User: The target is Immunity protein 51 of a polymorphic toxin system from Chitinophagaceae.

Target sequence: MERLSLEKETVHLDYTREGIPESVKNFRPNVFRDGDMYHCILGCDGDTAVFGSGNSIEEALLEWDHAYQDKMKK

Starting antibody Fv, numbered sequentially along each chain: VH: QVQLVQSGAEVKKPGASVKVSCKASGYDFTRLYIHWVRQAPGQGLEWMGETYVYVGRTTYNEKFKGKATMTRDTSTSTAYMELSSLRSEDTAVYYCTIHRRYRPEDTYWGQGTLVTVSS VL: DIVMTQTPLSLSVTPGQPASISCRSSQSLLFIFGINFLEWYLQKPGQSPKLLIYKASKRASGVPDRFSGSGSGTGFTLKISRVEAEDVGVYYCFQSKYNPHTFGGGTKLEIK

This is the structural model for those sequences.
Amino acid sequence: MERLSLEKETVHLDYTREGIPESVKNFRPNVFRDGDMYHCILGCDGDTAVFGSGNSIEEALLEWDHAYQDKMKK
Amino acid sequence: QVQLVQSGAEVKKPGASVKVSCKASGYDFTRLYIHWVRQAPGQGLEWMGETYVYVGRTTYNEKFKGKATMTRDTSTSTAYMELSSLRSEDTAVYYCTIHRRYRPEDTYWGQGTLVTVSS
Amino acid sequence: DIVMTQTPLSLSVTPGQPASISCRSSQSLLFIFGINFLEWYLQKPGQSPKLLIYKASKRASGVPDRFSGSGSGTGFTLKISRVEAEDVGVYYCFQSKYNPHTFGGGTKLEIK
């Protein structure tokens, strides 16, 4: 497992906020900032993990939710 | 199948503005990141910015802030890029693209729109 | 901004011979799980760019197996094992790890 770089910063979500997808509330994927990009990730390898990213926390969570839902259809 | 169809070529005088359209089909438009890429004549590709369609948020390359305005209309599945205060150096082909960094295999490009700025 | 430096600027290759194009990034494009946010595009004359390689080494759908990508971190290579006439155009590397996303300056491939 590669370690996160020193530029990465964990994001602590307030799960009571409006706009948090139900999937994110349920599974609580890791959310962090790397540079000016936000990432939302659940899993332990590149083939099976679910990824989302965006220019804001909201975008990363929504993209993660979309990826999660697409995976569940399979 | 996913398709991006852009508006036709434009010829403008310096100081004018132009609005290029990019109509998407074959995919849920609201789930898209739409990017704009510039290619000046005989030159390379340059990323201008992106719009996350679901929320309508645009992130600009700083170089193009104030020059470009990127918007979208979900009811017509169309993204727009407006260039203001045109100068001759804005002469280029402008592409819209669909791209996601974690799923780059699903990348699609429009056919490009030539914008010519001449006196 | 991440600077993407391609070499050479142009190649003239006899059909059937190999070609190799290098791309260096000013910062590492390596991410967790060994993912590199590096892509290769080919723009054939008069056409829009098309994706060839993504995540440094994976071929896009429909791309012949004579195209291969390698590298990690700051150094990447696109190889064509046997160049064909249809491979003519300009090749670009592209990074999407950081904003602004940036392209390399391009490498023009011609047939000798």

Reply: Every structure and binding outcome discussed here is a computational prediction, not a measurement.

User: What happens in the first trial, VH Y33E with VL F33L?

Reply: Predicted binding is about unchanged, so the starting design remains the baseline. In CDR-H1, Y33 hydrogen-bonds to target E59 and the S53 backbone. Glutamate gives up those bonds and puts a negative charge near target E63. In CDR-L1, leucine keeps the phenylalanine's contacts with target C44, G46 and F51 but loses D45. New contacts elsewhere, including a hydrogen bond from VH Y27 to target D70, may compensate.

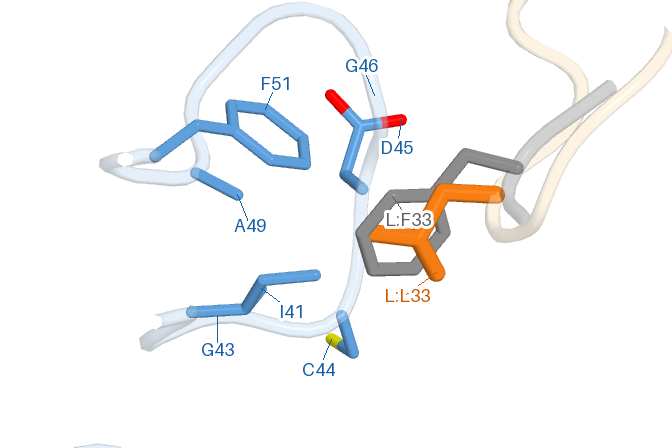
VL F33L beside target C44, D45, G46 and F51, with the old side chain gray, the new one orange and target residues blue. Throughout, dashed lines are the polar contacts of just the one model drawn; the discussion ignores those that don't recur across predictions.

User: What about VH Y33R?

Reply: Again, predicted binding is essentially unchanged. Arginine keeps the hydrogen bond to the target S53 backbone and trades the one to E59 for a salt bridge with E63. The exchange appears roughly even, and tyrosine stays.

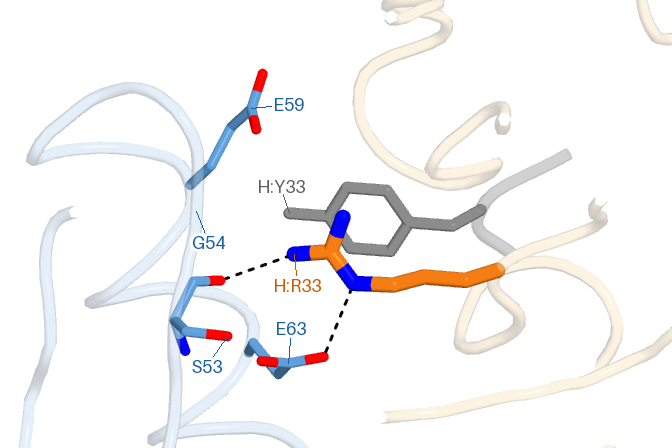
VH Y33R with target S53, G54, E59 and E63.

User: And VH Y102M with VH R103I?

Reply: Predicted binding is stronger, and this pair in CDR-H3 enters the baseline. Y102 hydrogen-bonds to target H39 and lies against F51, G52 and S53, whereas methionine only grazes S53. Isoleucine gives up the arginine's salt bridge to target D70. Elsewhere, VH R57 gains a salt bridge to target E58, VL K97 gains one to target D34, and VL F37 meets target H39. The benefit may come from this resettling, but neither substitution can be credited alone.

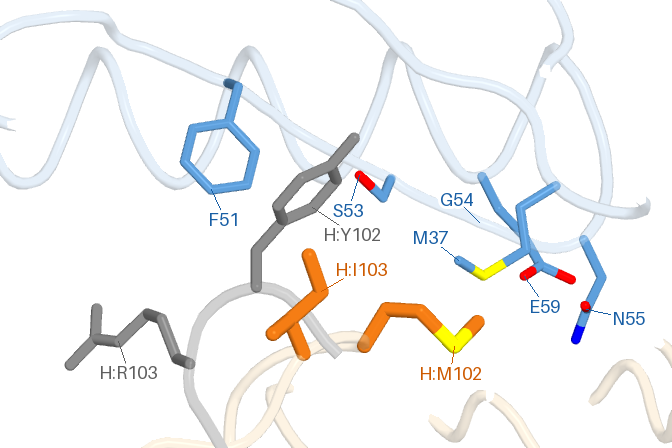
VH Y102M and R103I, with the old binder laid onto the new pose, near target M37, F51, S53 and E59.

User: How does VH Y52R fare?

Reply: It is expected to reduce affinity greatly. This CDR-H2 tyrosine rests against E59, L62 and E63 on a target helix and hydrogen-bonds to E63. Arginine instead reaches the target S53 backbone and forms a salt bridge with E59. Complementary charge apparently cannot replace the ring's fit against the helix.

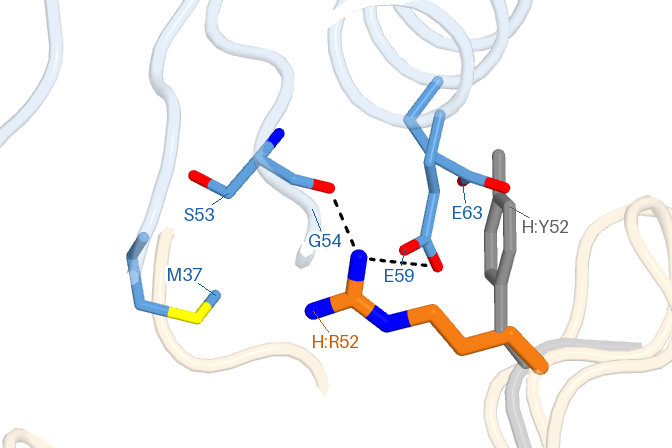
VH Y52R, with the old binder laid onto the new pose, near target S53, E59 and E63.

User: What does VH Y52W do together with VL Y98F?

Reply: Predicted binding is weaker. Tryptophan still covers target E59 and L62 but loses the contact and hydrogen bond with E63. In CDR-L3, Y98 lies against target G35, while phenylalanine only brushes D36. Keeping an aromatic ring at VH 52 may explain why the loss is milder than with arginine, though the paired substitutions cannot be separated.

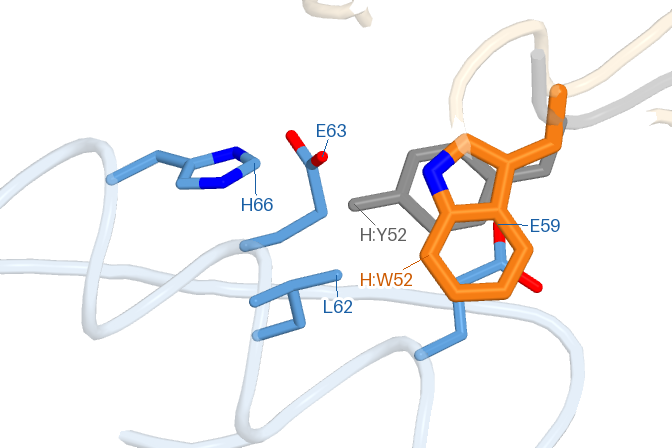
VH Y52W with target E59, L62, E63 and H66.

User: What about VH R57Q?

Reply: Predicted binding stays about the same, and the substitution is not kept. The CDR-H2 arginine forms salt bridges with target E58 and E59 and a hydrogen bond to S56, while glutamine hardly reaches E59. These interactions may add little net benefit, as is common when charged groups must shed water to pair up.

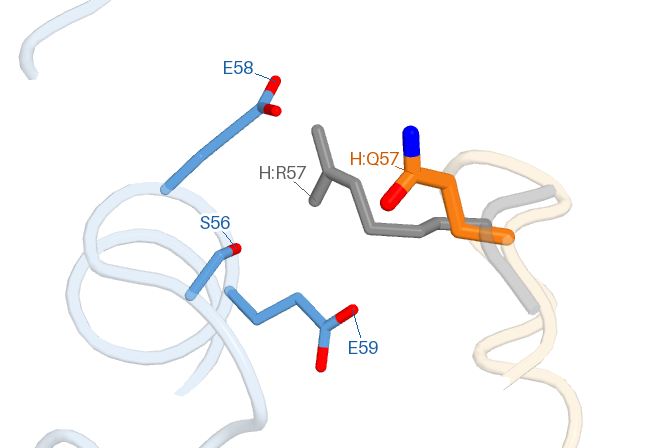
VH R57Q with target S56, E58 and E59.

User: How about VH L32A with VH D106E?

Reply: The pair is expected to enhance affinity and joins the baseline. Neither position, in CDR-H1 and CDR-H3 respectively, touches the target consistently before or after, so contacts do not explain the gain. An effect on loop shape is possible, from either substitution or both.

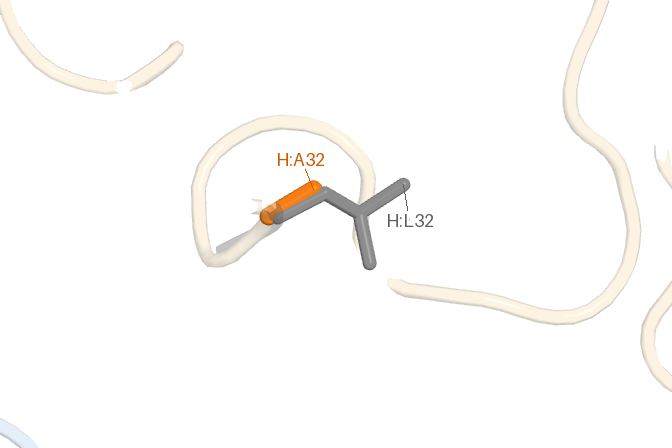
VH L32A, with no target residue close enough to be drawn.

User: And VL H101V?

Reply: Predicted binding is effectively unchanged, so histidine stays. Neither side chain at this CDR-L3 position has a lasting contact with the target. Small shifts elsewhere may cancel: VL F33 gains a backbone hydrogen bond to target E2, while VH R101 loses touch with target S53, and VL I32 with target K8.

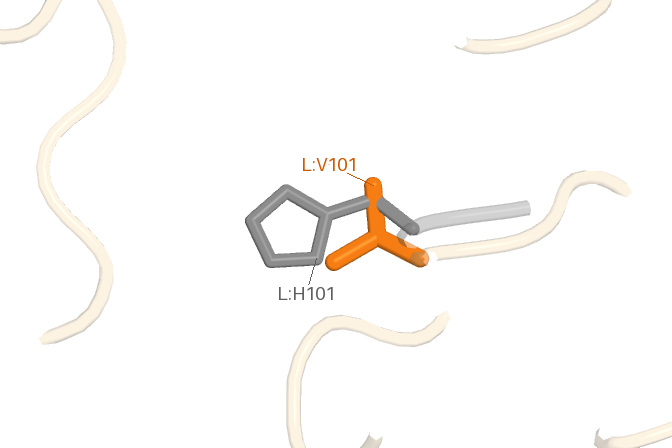
VL H101V, with no target residue near enough to show.

User: What happens with VH Y52G and VL F31S?

Reply: Predicted binding is much weaker. Glycine removes the ring lying along the target helix and its hydrogen bond to E63. In CDR-L1, F31 sits against target F32, H39, I41 and F51, a largely hydrophobic strand surface, whereas small, polar serine only skims D34 and H39. The pose also shifts. Removing aromatic support from both chains probably causes the loss, though each one's share is unknown.

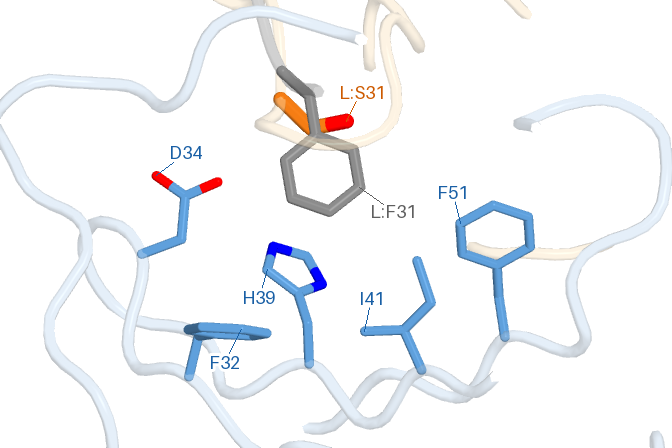
VL F31S with target F32, D34, H39, I41 and F51.

User: What does VH E50R do?

Reply: It sharply reduces predicted binding. Both side chains at this CDR-H2 position hydrogen-bond to target N55, so the direct contact does not explain it. However, VH Y52 loses its hydrogen bond to target E63, suggesting that the longer, oppositely charged arginine disturbs its neighbours.

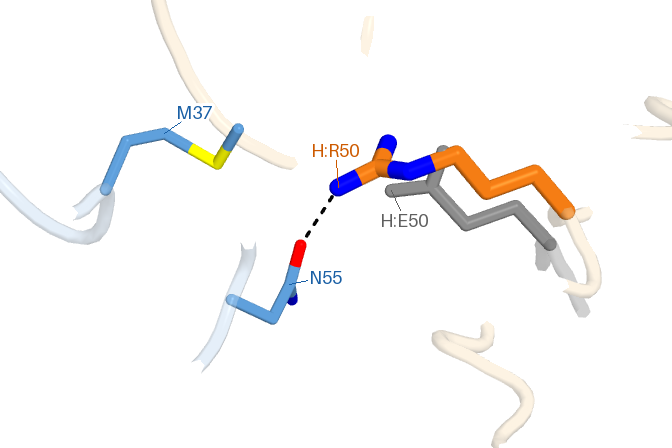
VH E50R with target M37 and N55.

User: How does VL P100Q fare?

Reply: Predicted binding is improved, and the substitution is carried into the baseline. Neither residue makes steady contact with the target, but replacing proline frees the backbone and may let CDR-L3 settle differently. VL Y98 now meets target D36, and VH Y33 hydrogen-bonds to the target S53 backbone. Around target N55, VH R57 gains contact, while VH E50 loses its hydrogen bond and VH T59 its packing.

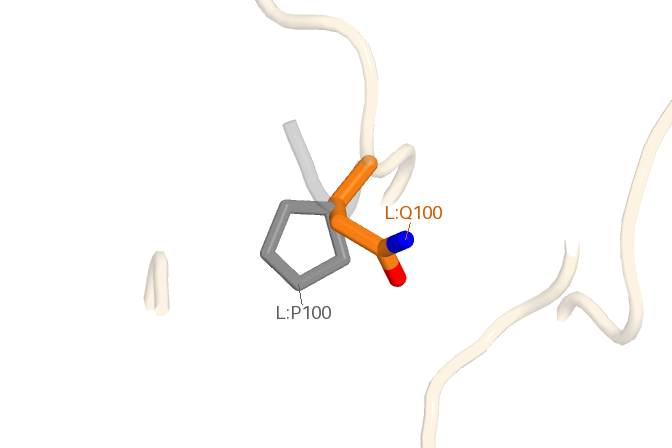
VL P100Q, with no target residue close enough to be drawn.

User: And VH Y52K?

Reply: Predicted binding is far weaker. In this baseline, the tyrosine rests against target E59 and E63 and hydrogen-bonds to E63. Lysine, like arginine, exchanges that for a salt bridge to target E59 and a bond to the S53 backbone. The pose shifts, and VH R31 loses contact with target H66. Although this helix is acidic, the site seems to need tyrosine's shape and hydroxyl more than a positive charge.

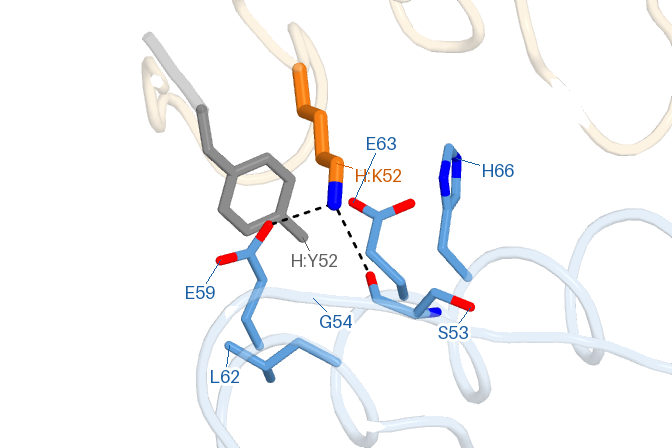
VH Y52K with target S53, E59, L62 and E63.

User: What about VH V55L with VL I32T?

Reply: There is little change in predicted binding, and the baseline holds. In CDR-H2, leucine turns valine's glancing contacts into fuller ones with target E58, E59 and L62. In CDR-L1, I32 touches target E2, K8, F32, I41 and F51, while threonine only grazes I41 and F51. A gain may offset a loss, or both may be minor.

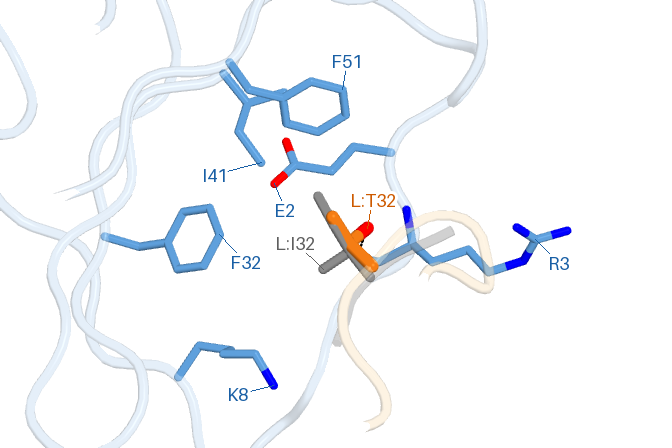
VL I32T with target E2, K8, F32, I41 and F51.

User: How do VH R100N and VH R101Y do together?

Reply: They are expected to reduce affinity greatly. In CDR-H3, asparagine replaces the R100 salt bridge to target E63 with a hydrogen bond. Tyrosine keeps the R101 contact with target M37 and adds S53 and G54, yet that does not rescue the pair. Losing positive charge beside an acidic surface is a plausible cause, but this trial does not isolate either position.

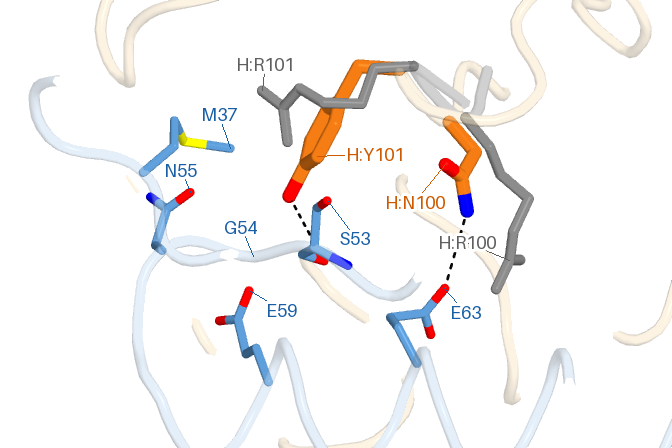
VH R100N and R101Y with target M37, S53, G54 and E63.

User: What happens with VH R31T and VL F33L?

Reply: Predicted binding is reduced. In CDR-H1, threonine keeps the contact with target H66 and removes a like charge near K73, but forfeits the salt bridge to D70. The VL leucine loses target E2 while retaining C44, D45, G46 and F51. Hydrogen bonds from VH Y33 to target E59 and from VH Y52 to target E63 also disappear. VL F33L was tolerated earlier, which casts suspicion on VH R31T, but both the partner substitution and the baseline differed then.

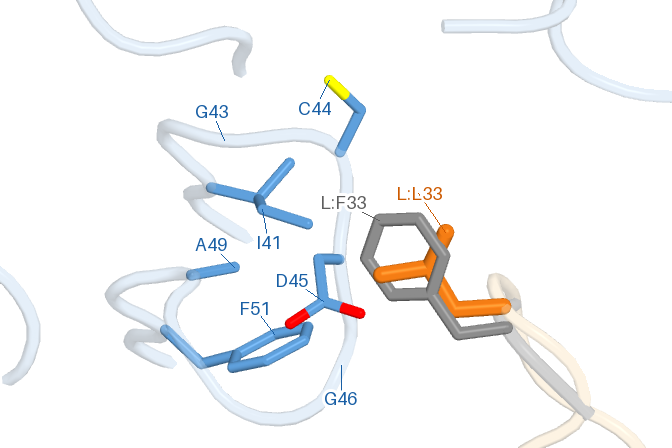
VL F33L with target C44, D45, G46 and F51.

User: And VL F31L with VL K97R?

Reply: This pair weakens predicted binding. Leucine touches target D34 and H39 but loses the phenylalanine's contacts with target F32, I41 and F51. In CDR-L3, arginine preserves the salt bridge to target D34 and adds a bond to its backbone, while nearby VL N99 loses hydrogen bonds to target D36 and N55. Poorer hydrophobic coverage, disturbed CDR-L3 bonding or both could be responsible.

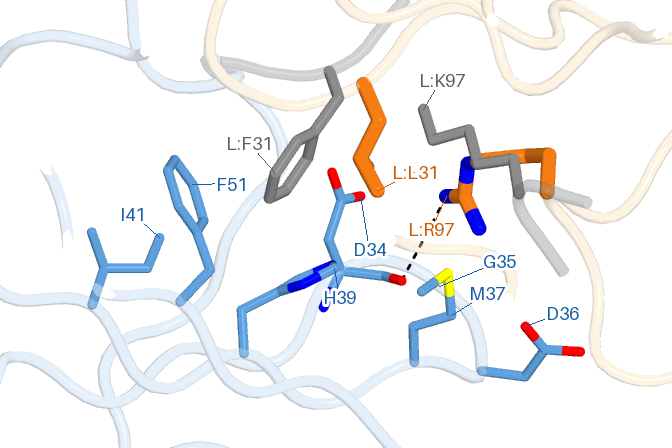
VL F31L and K97R with target D34, D36, H39, I41 and F51.

User: What does VH R101K do?

Reply: It leaves predicted binding about unchanged, and arginine stays. Lysine retains the positive charge and the contact with target M37, and also reaches S53. Either long, basic side chain seems to serve here.

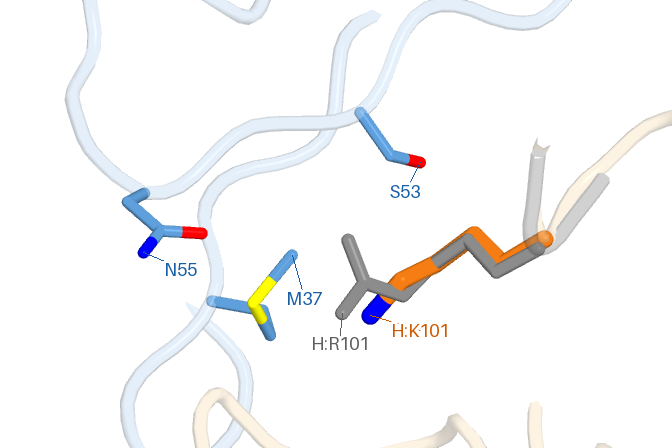
VH R101K with target M37, S53 and N55.

User: How about VH Y54E with VL I32V?

Reply: Predicted binding is much the same, so neither is kept. The CDR-H2 tyrosine lies against target L62 and H66. Glutamate still touches L62 and hydrogen-bonds to H66, perhaps offsetting repulsion from target E63. The shorter VL valine only brushes target K8, F32, I41 and F51. Together with the threonine trial, this suggests that close contact from VL I32 is dispensable.

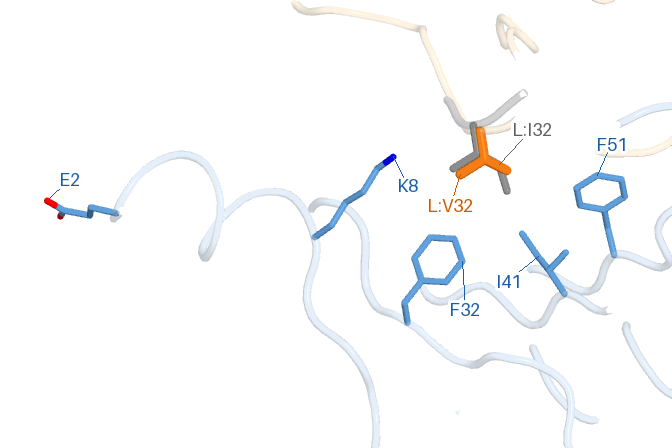
VL I32V with target E2, K8, F32, I41 and F51.

User: Which design is best overall?

Reply: It is the baseline carrying VH L32A, Y102M, R103I and D106E, plus VL P100Q. Its predicted binding is much stronger than the starting design's, and its interface is modelled with confidence. Among the changed residues, only VH M102 steadily touches the target, at F51, so much of the gain may be indirect.

Final design: VH: QVQLVQSGAEVKKPGASVKVSCKASGYDFTRAYIHWVRQAPGQGLEWMGETYVYVGRTTYNEKFKGKATMTRDTSTSTAYMELSSLRSEDTAVYYCTIHRRMIPEETYWGQGTLVTVSS VL: DIVMTQTPLSLSVTPGQPASISCRSSQSLLFIFGINFLEWYLQKPGQSPKLLIYKASKRASGVPDRFSGSGSGTGFTLKISRVEAEDVGVYYCFQSKYNQHTFGGGTKLEIK

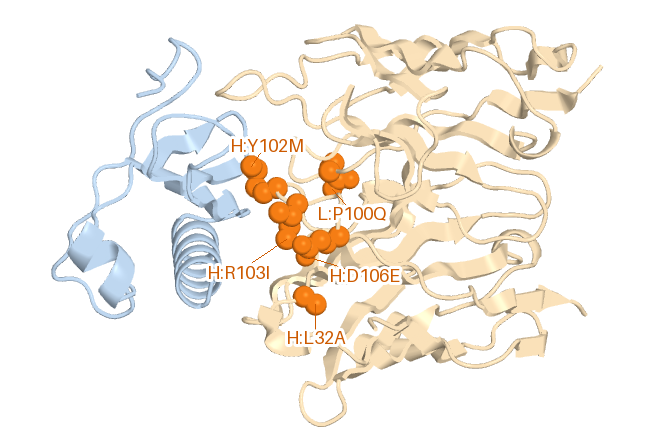
The whole final complex, with the target pale blue, the binder pale orange and side chains that differ from the start as orange spheres.

User: What does this target want from a binder?

Reply: Along the target's acidic helix, the predictions favor tyrosine at VH 52, lying against target E59 and E63 and hydrogen-bonding to E63. Paired trials suggest keeping VH R100 and VH R31 for their salt bridges to target E63 and D70, and a long, basic residue at VH 101 beside target M37.

On the target's strands, they favor phenylalanine at VL 31 over target F32, H39, I41 and F51, again judging from paired trials. VL F33 and I35 add hydrophobic cover to target F51, while VL K97 and N99 supply polar contacts to target D34, D36 and N55. VH 33, 54, 55 and 57 and VL 32 appear more tolerant, and loop positions without direct contact are worth varying.

The predictions argue against replacing VH Y52, especially with a basic residue, reversing the charge at VH 50, shrinking VL F31, or removing the charges at VH 100 and 101 together. They favor preserving the aromatic fit over trading it for an extra salt bridge.